Minibinder recognition of a DUF4183 domain

The target is a DUF4183 domain-containing protein from Bacillales.

Target sequence: MQGPQGPQGPQGERGATGTVIIPDIIILPTVQRYFHVITEDTQTQVTFPANAFTNDEGTPITAFLDIGPNSYSNLYINGILQEGGIYLLNESALTIIFNNQDIFSGTPIIIEIVRFLAQVIA

Starting binder: GLSLVELALLIAKAIVAPGLPLDNNTIIRIHFDPDRDPTRARAIVDPDGVEREYAVRYDPERDKIYYTRLN

Every structure and outcome here is a computer prediction, and none is a laboratory measurement.

Trial 1. The binder mutations are lysine 13 to tyrosine and histidine 31 to glutamate. Lys13, in the helix, hydrogen-bonds to the backbone of target Ser71 and rests against Tyr72 and Phe116. His31, in the first strand, touches target Ile22 and hydrogen-bonds to Asp24. The variant comes out far behind the starting design in the prediction, with no reliable placement. Glutamate may repel target Asp24, though the tyrosine could also be responsible.

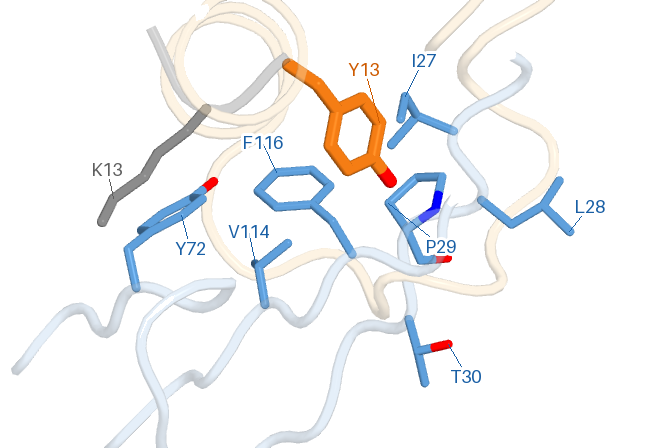
Lysine 13 to tyrosine near target Tyr72 and Phe116, with the old side chain gray, the new one orange and target residues blue. Throughout, dashed lines are the polar contacts of just the one model drawn; the description keeps to bonds found in a majority of the models.

Trial 2. Lysine 13 to arginine accompanies isoleucine 30 to leucine and aspartate 33 to leucine. Lys13 meets target Ser71, Tyr72 and Phe116, Ile30 pairs with the backbone of target Ile25, and Asp33 grazes target Ile22. The prediction puts this variant behind. Arg13 keeps the hydrogen bond but loses target Phe116, Leu30 keeps its pairing and adds target Ile27, and Leu33 makes no lasting contact. Losing the aromatic contact is one possible cost.

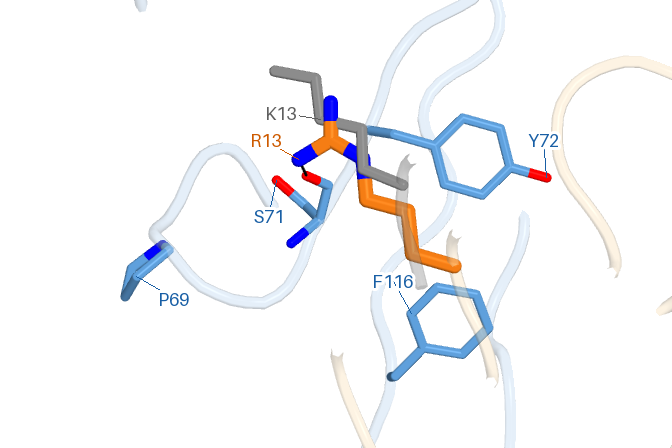
Lysine 13 to arginine beside target Ser71, Tyr72 and Phe116.

Trial 3. The binder takes alanine 12 to valine, isoleucine 28 to leucine and isoleucine 30 to lysine. Ala12 sits against target Ile27 and Phe116. Ile28 pairs with the backbone of target Ile27 and touches Pro29, while Ile30 pairs with target Ile25. The result falls far behind, without a dependable pose. Valine may crowd the helix face, and lysine brings charge to a hydrophobic strand.

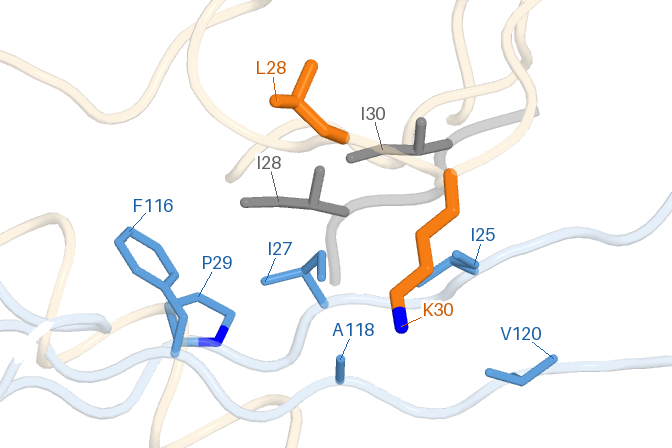
Isoleucine 28 to leucine and isoleucine 30 to lysine near target Ile25, Ile27 and Pro29.

Trial 4. Alanine 17 to tyrosine joins isoleucine 30 to valine and phenylalanine 32 to tryptophan. Ala17 touches target Tyr72, and Ile30 and Phe32 both meet target Ile25. This design also comes out far behind, and its position is uncertain. The enlarged side chains at 17 and 32 may not fit.

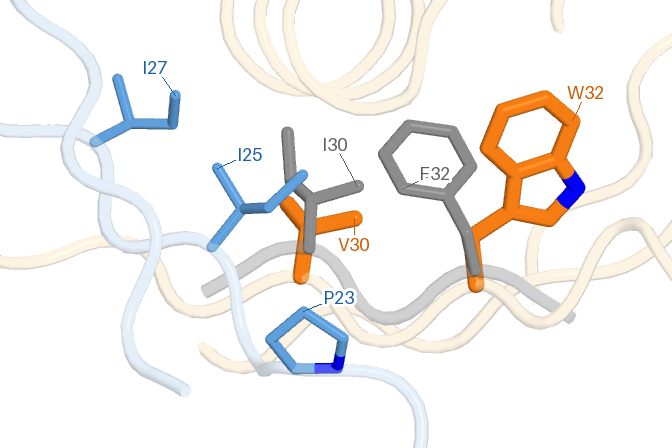
Isoleucine 30 to valine and phenylalanine 32 to tryptophan near target Pro23, Ile25 and Ile27.

Trial 5. The helix receives alanine 8 to leucine and lysine 13 to aspartate. Ala8 lies against target Ile25, and Lys13 reaches target Ser71, Tyr72 and Phe116. In the prediction the pair trails far behind, with no settled complex. Aspartate cannot donate lysine's hydrogen bond or match its reach, and leucine may be too bulky.

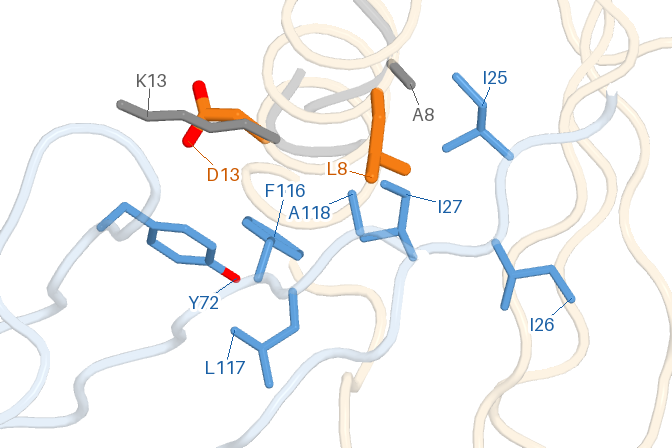
Lysine 13 to aspartate and alanine 8 to leucine near target Ile25, Tyr72 and Phe116.

Trial 6. The mutations are leucine 9 to phenylalanine and arginine 29 to proline. Leu9 contacts target Ile27, Asn70, Phe116 and Ala118, and Arg29 lies on target Ile26. The variant comes out ahead and becomes the current lead, with both mutations retained. Phe9 adds target Leu117, and Pro29 touches target Pro23 in place of Ile26. As the pose shifts, binder Val5 reaches target Ile25, binder Ala8 reaches target Ile27, and binder Ile30 gains a backbone hydrogen bond to target Asp24. The ring plausibly fills the hydrophobic patch better, while proline may reshape the strand edge.

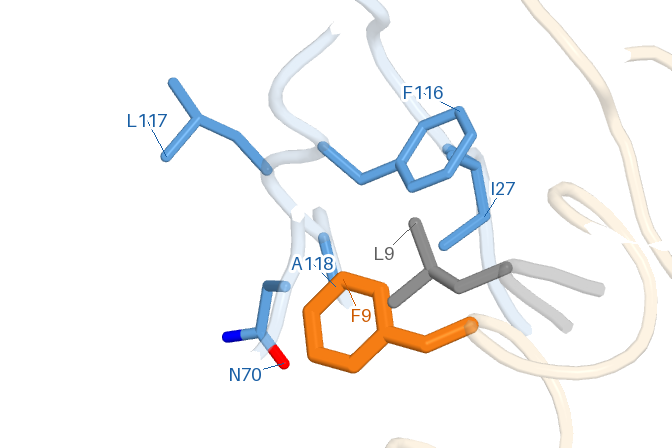
Leucine 9 to phenylalanine among target Ile27, Asn70, Phe116, Leu117 and Ala118.

Trial 7. Isoleucine 30 to phenylalanine comes with glutamate 51 to glutamine. Ile30 now bonds to the backbones of target Asp24 and Ile25, whereas Glu51 has no persistent partner on the target. The prediction leaves this variant far behind the current lead and cannot place it reliably. A ring at 30 may disturb the strand pairing.

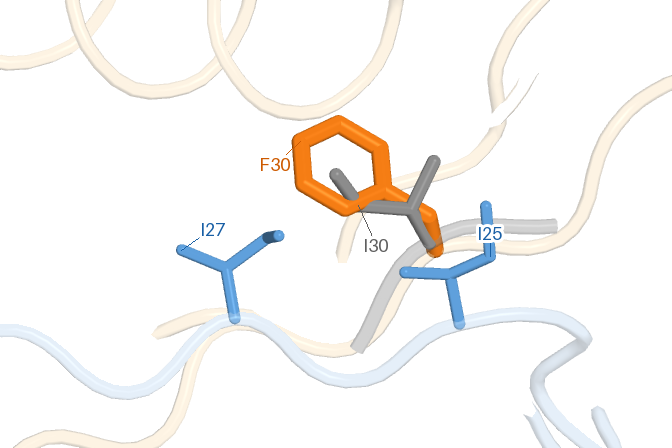
Isoleucine 30 to phenylalanine beside target Ile25 and Ile27.

Trial 8. The binder takes valine 5 to methionine, alanine 12 to isoleucine and tyrosine 67 to serine. Val5 touches target Ile25, Ala12 meets target Ile27 and Phe116, and Tyr67 skims the target's N-terminal tail. The combination lands far behind, with no clear docking. Crowding at 12 is again possible, though the other mutations may contribute.

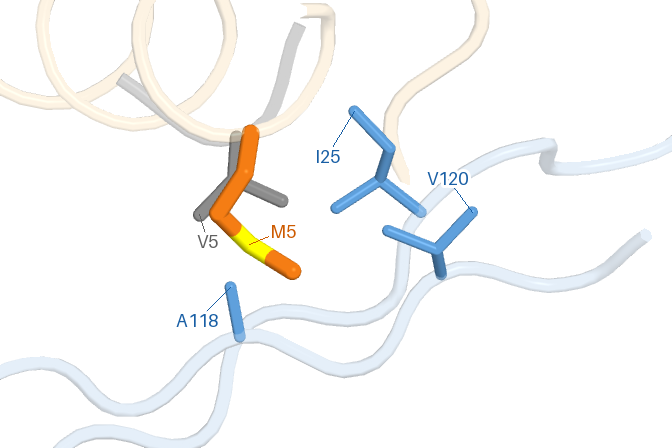
Valine 5 to methionine near target Ile25, Ala118 and Val120.

Trial 9. Leucine 22 to alanine is combined with glutamate 53 to alanine and lysine 64 to arginine. Leu22, in a loop, covers target Pro29 and Val114. Glu53 touches target Ile21, and Lys64 makes no regular contact. The design comes out far behind, its pose unresolved. Trimming two contacting side chains probably removes useful packing.

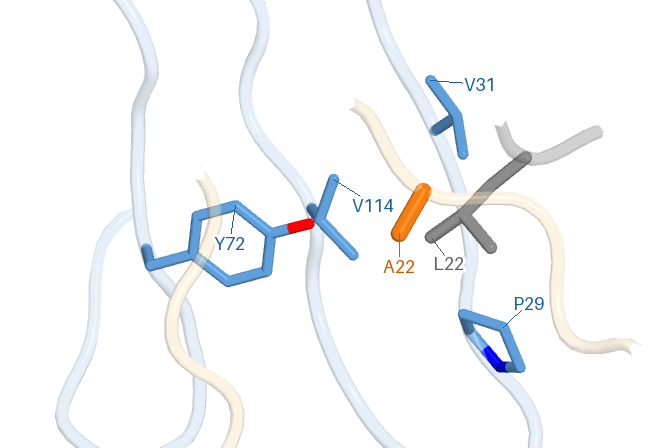
Leucine 22 to alanine near target Pro29 and Val114.

Trial 10. The mutations are leucine 22 to proline, aspartate 23 to asparagine and proline 47 to arginine. Leu22 covers target Pro29 and Val114, Asp23 brushes target Pro29 and Val31, and Pro47 has no steady partner. This variant comes out far ahead in the prediction, and all three mutations pass into the current lead. Their contacts stay much the same, but the pose shifts: binder Ile28 gains target Pro29, and binder Ile27 loses target Ile26. Proline may stiffen the loop while preserving its packing, but the contacts alone do not explain so large a gain.

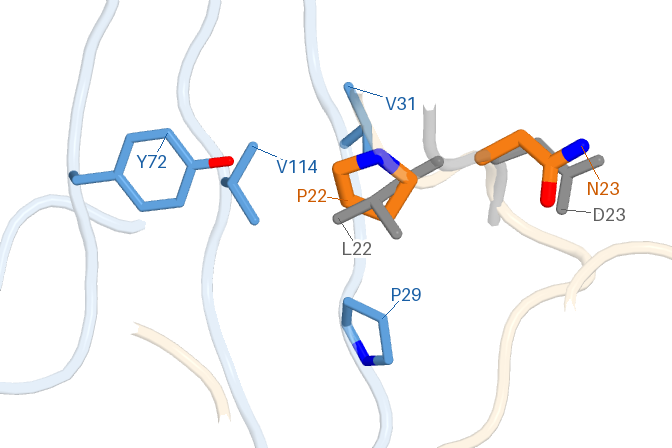
Leucine 22 to proline and aspartate 23 to asparagine near target Pro29, Val31 and Val114.

Trial 11. Phenylalanine 9 to methionine is paired with threonine 26 to tyrosine. Phe9 occupies the patch around target Ile27 and Phe116, and Thr26 touches target Pro29. The pair finishes far behind the current lead. Both new residues keep the old partners, and binder Pro21 gains target Glu112, so the contacts leave the decline unexplained.

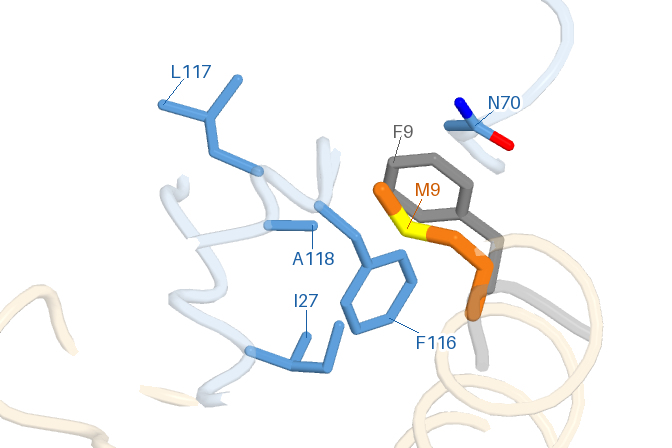
Phenylalanine 9 to methionine among target Ile27, Phe116 and Ala118.

Trial 12. The binder receives phenylalanine 32 to lysine and arginine 69 to glutamine. Phe32 rests on target Asp24 and Ile25 and hydrogen-bonds to Asp24 through its own backbone, while Arg69 has no lasting contact. The prediction places the variant far behind, without a credible pose. Lysine may be a poor substitute for a ring against target Ile25, even with an acid nearby.

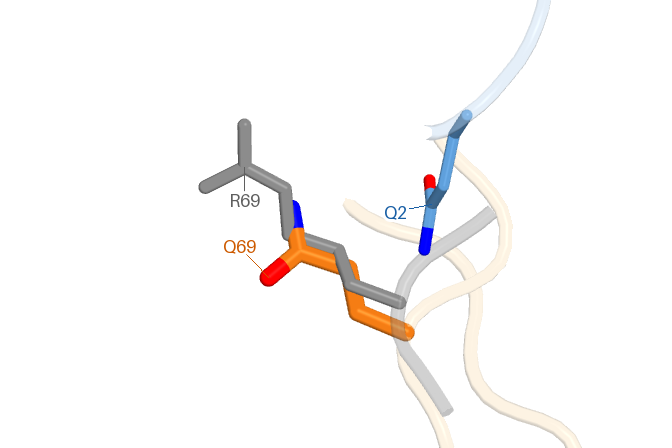
Arginine 69 to glutamine near target Gln2.

Trial 13. Alanine 12 to serine accompanies leucine 70 to aspartate. Ala12 faces target Ile27 and Phe116, and Leu70 makes no consistent target contact. This design drops far behind, with no trustworthy placement. A hydroxyl may be costly to bury between those nonpolar residues, or the aspartate may unsettle the binder's fold.

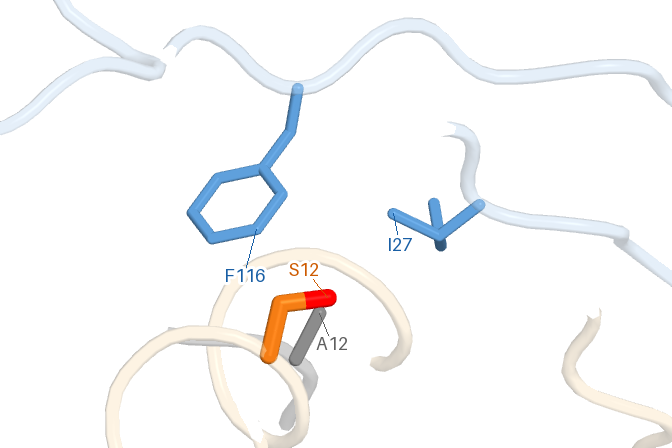
Alanine 12 to serine against target Ile27 and Phe116.

Trial 14. The mutations are phenylalanine 9 to tyrosine, isoleucine 28 to leucine and threonine 68 to alanine. Phe9 fills its hydrophobic patch, Ile28 meets target Ile27 and Pro29, and Thr68 grazes target Gln2. The variant comes out far behind and has no definite pose. The tyrosine hydroxyl may lack a partner, but Leu28, also present in trial 3, is equally suspect.

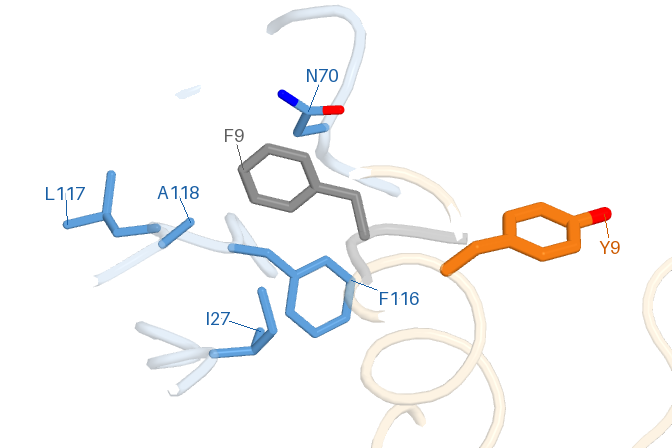
Phenylalanine 9 to tyrosine near target Ile27, Asn70 and Phe116.

Trial 15. Phenylalanine 9 to methionine is tried with isoleucine 44 to leucine and glutamate 51 to glutamine. Phe9 holds the same patch, Ile44 has no steady partner, and Glu51 brushes target Gln8, Pro10 and Gln11. The prediction puts this variant about level with the current lead, which stays unchanged. Met9 keeps all of phenylalanine's partners, Leu44 reaches target Ile21, and Gln51 loses the faint tail contacts. Methionine and glutamine thus seem tolerable, pointing to Tyr26 in trial 11 and Phe30 in trial 7, unless Leu44 is compensating here.

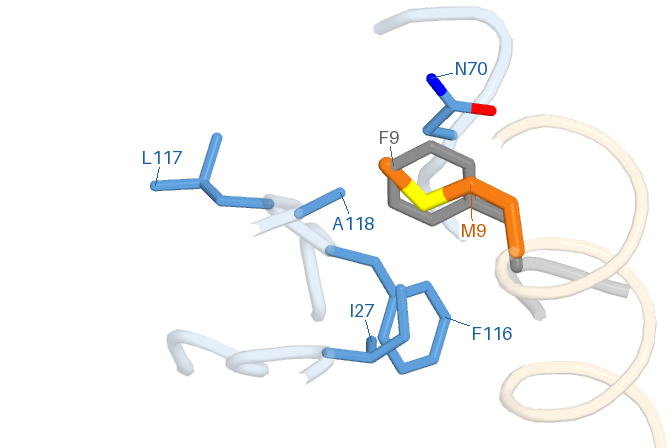
Phenylalanine 9 to methionine beside target Ile27, Phe116 and Leu117.

Trial 16. The binder takes phenylalanine 9 to threonine, lysine 13 to tyrosine and phenylalanine 32 to methionine. Phe9 and Lys13 share target Phe116, Lys13 also touches target Tyr72, and Phe32 meets target Asp24 and Ile25. The variant comes out far behind. It adopts a different pose, in which Thr9 keeps only target Ile27 and Ala118, Tyr13 moves to target Ile25 and Val120, and Met32 loses steady contact. Weakening several anchors together probably lets the binder slide.

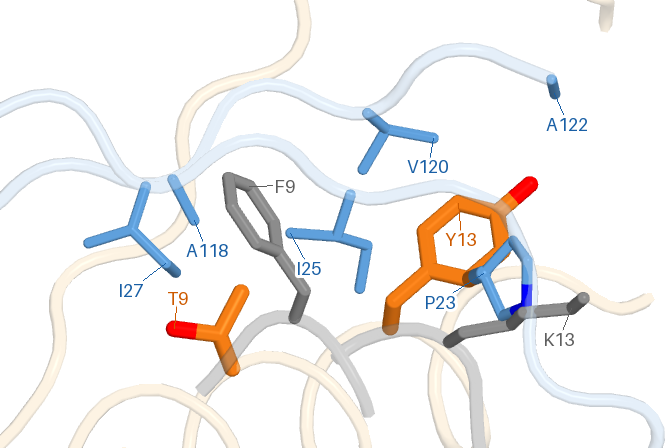
Phenylalanine 9 to threonine and lysine 13 to tyrosine near target Ile25, Ile27, Ala118 and Val120.

The best design is that of trial 10, which adds Pro22, Asn23 and Arg47 to the Phe9 and Pro29 of trial 6. It comes out far ahead of the start, with a confidently predicted interface.

Final binder: GLSLVELAFLIAKAIVAPGLPPNNNTIIPIHFDPDRDPTRARAIVDRDGVEREYAVRYDPERDKIYYTRLN

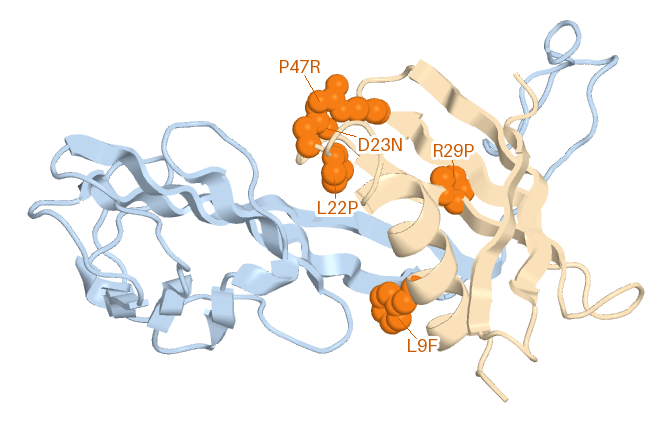
The final complex, with the target pale blue, the binder pale orange and side chains that differ from the start as orange spheres.

The predictions favor a binder that pairs a strand with the target backbone from Asp24 to Ile27 and lays a helix across target Ile25, Ile27, Tyr72 and Phe116. On that helix, they favor a large nonpolar residue at 9, phenylalanine or possibly methionine, with alanine at 8, 12 and 17, valine at 5 and 16, and lysine at 13. In the binder's strand, they favor isoleucine at 28 and 30, proline at 29, histidine at 31 facing target Asp24, and phenylalanine at 32 against target Ile25. In the preceding loop, binder Pro22 covers target Pro29 and Val114, and binder Asn24 hydrogen-bonds to the backbone of target Val31.

The predictions disfavor designs with extra bulk at the binder's alanines or at 26 and 30, hydroxyls at 9 or 12, or new charges at 30 to 32. Every trial combines mutations, so these preferences for individual positions remain inferences.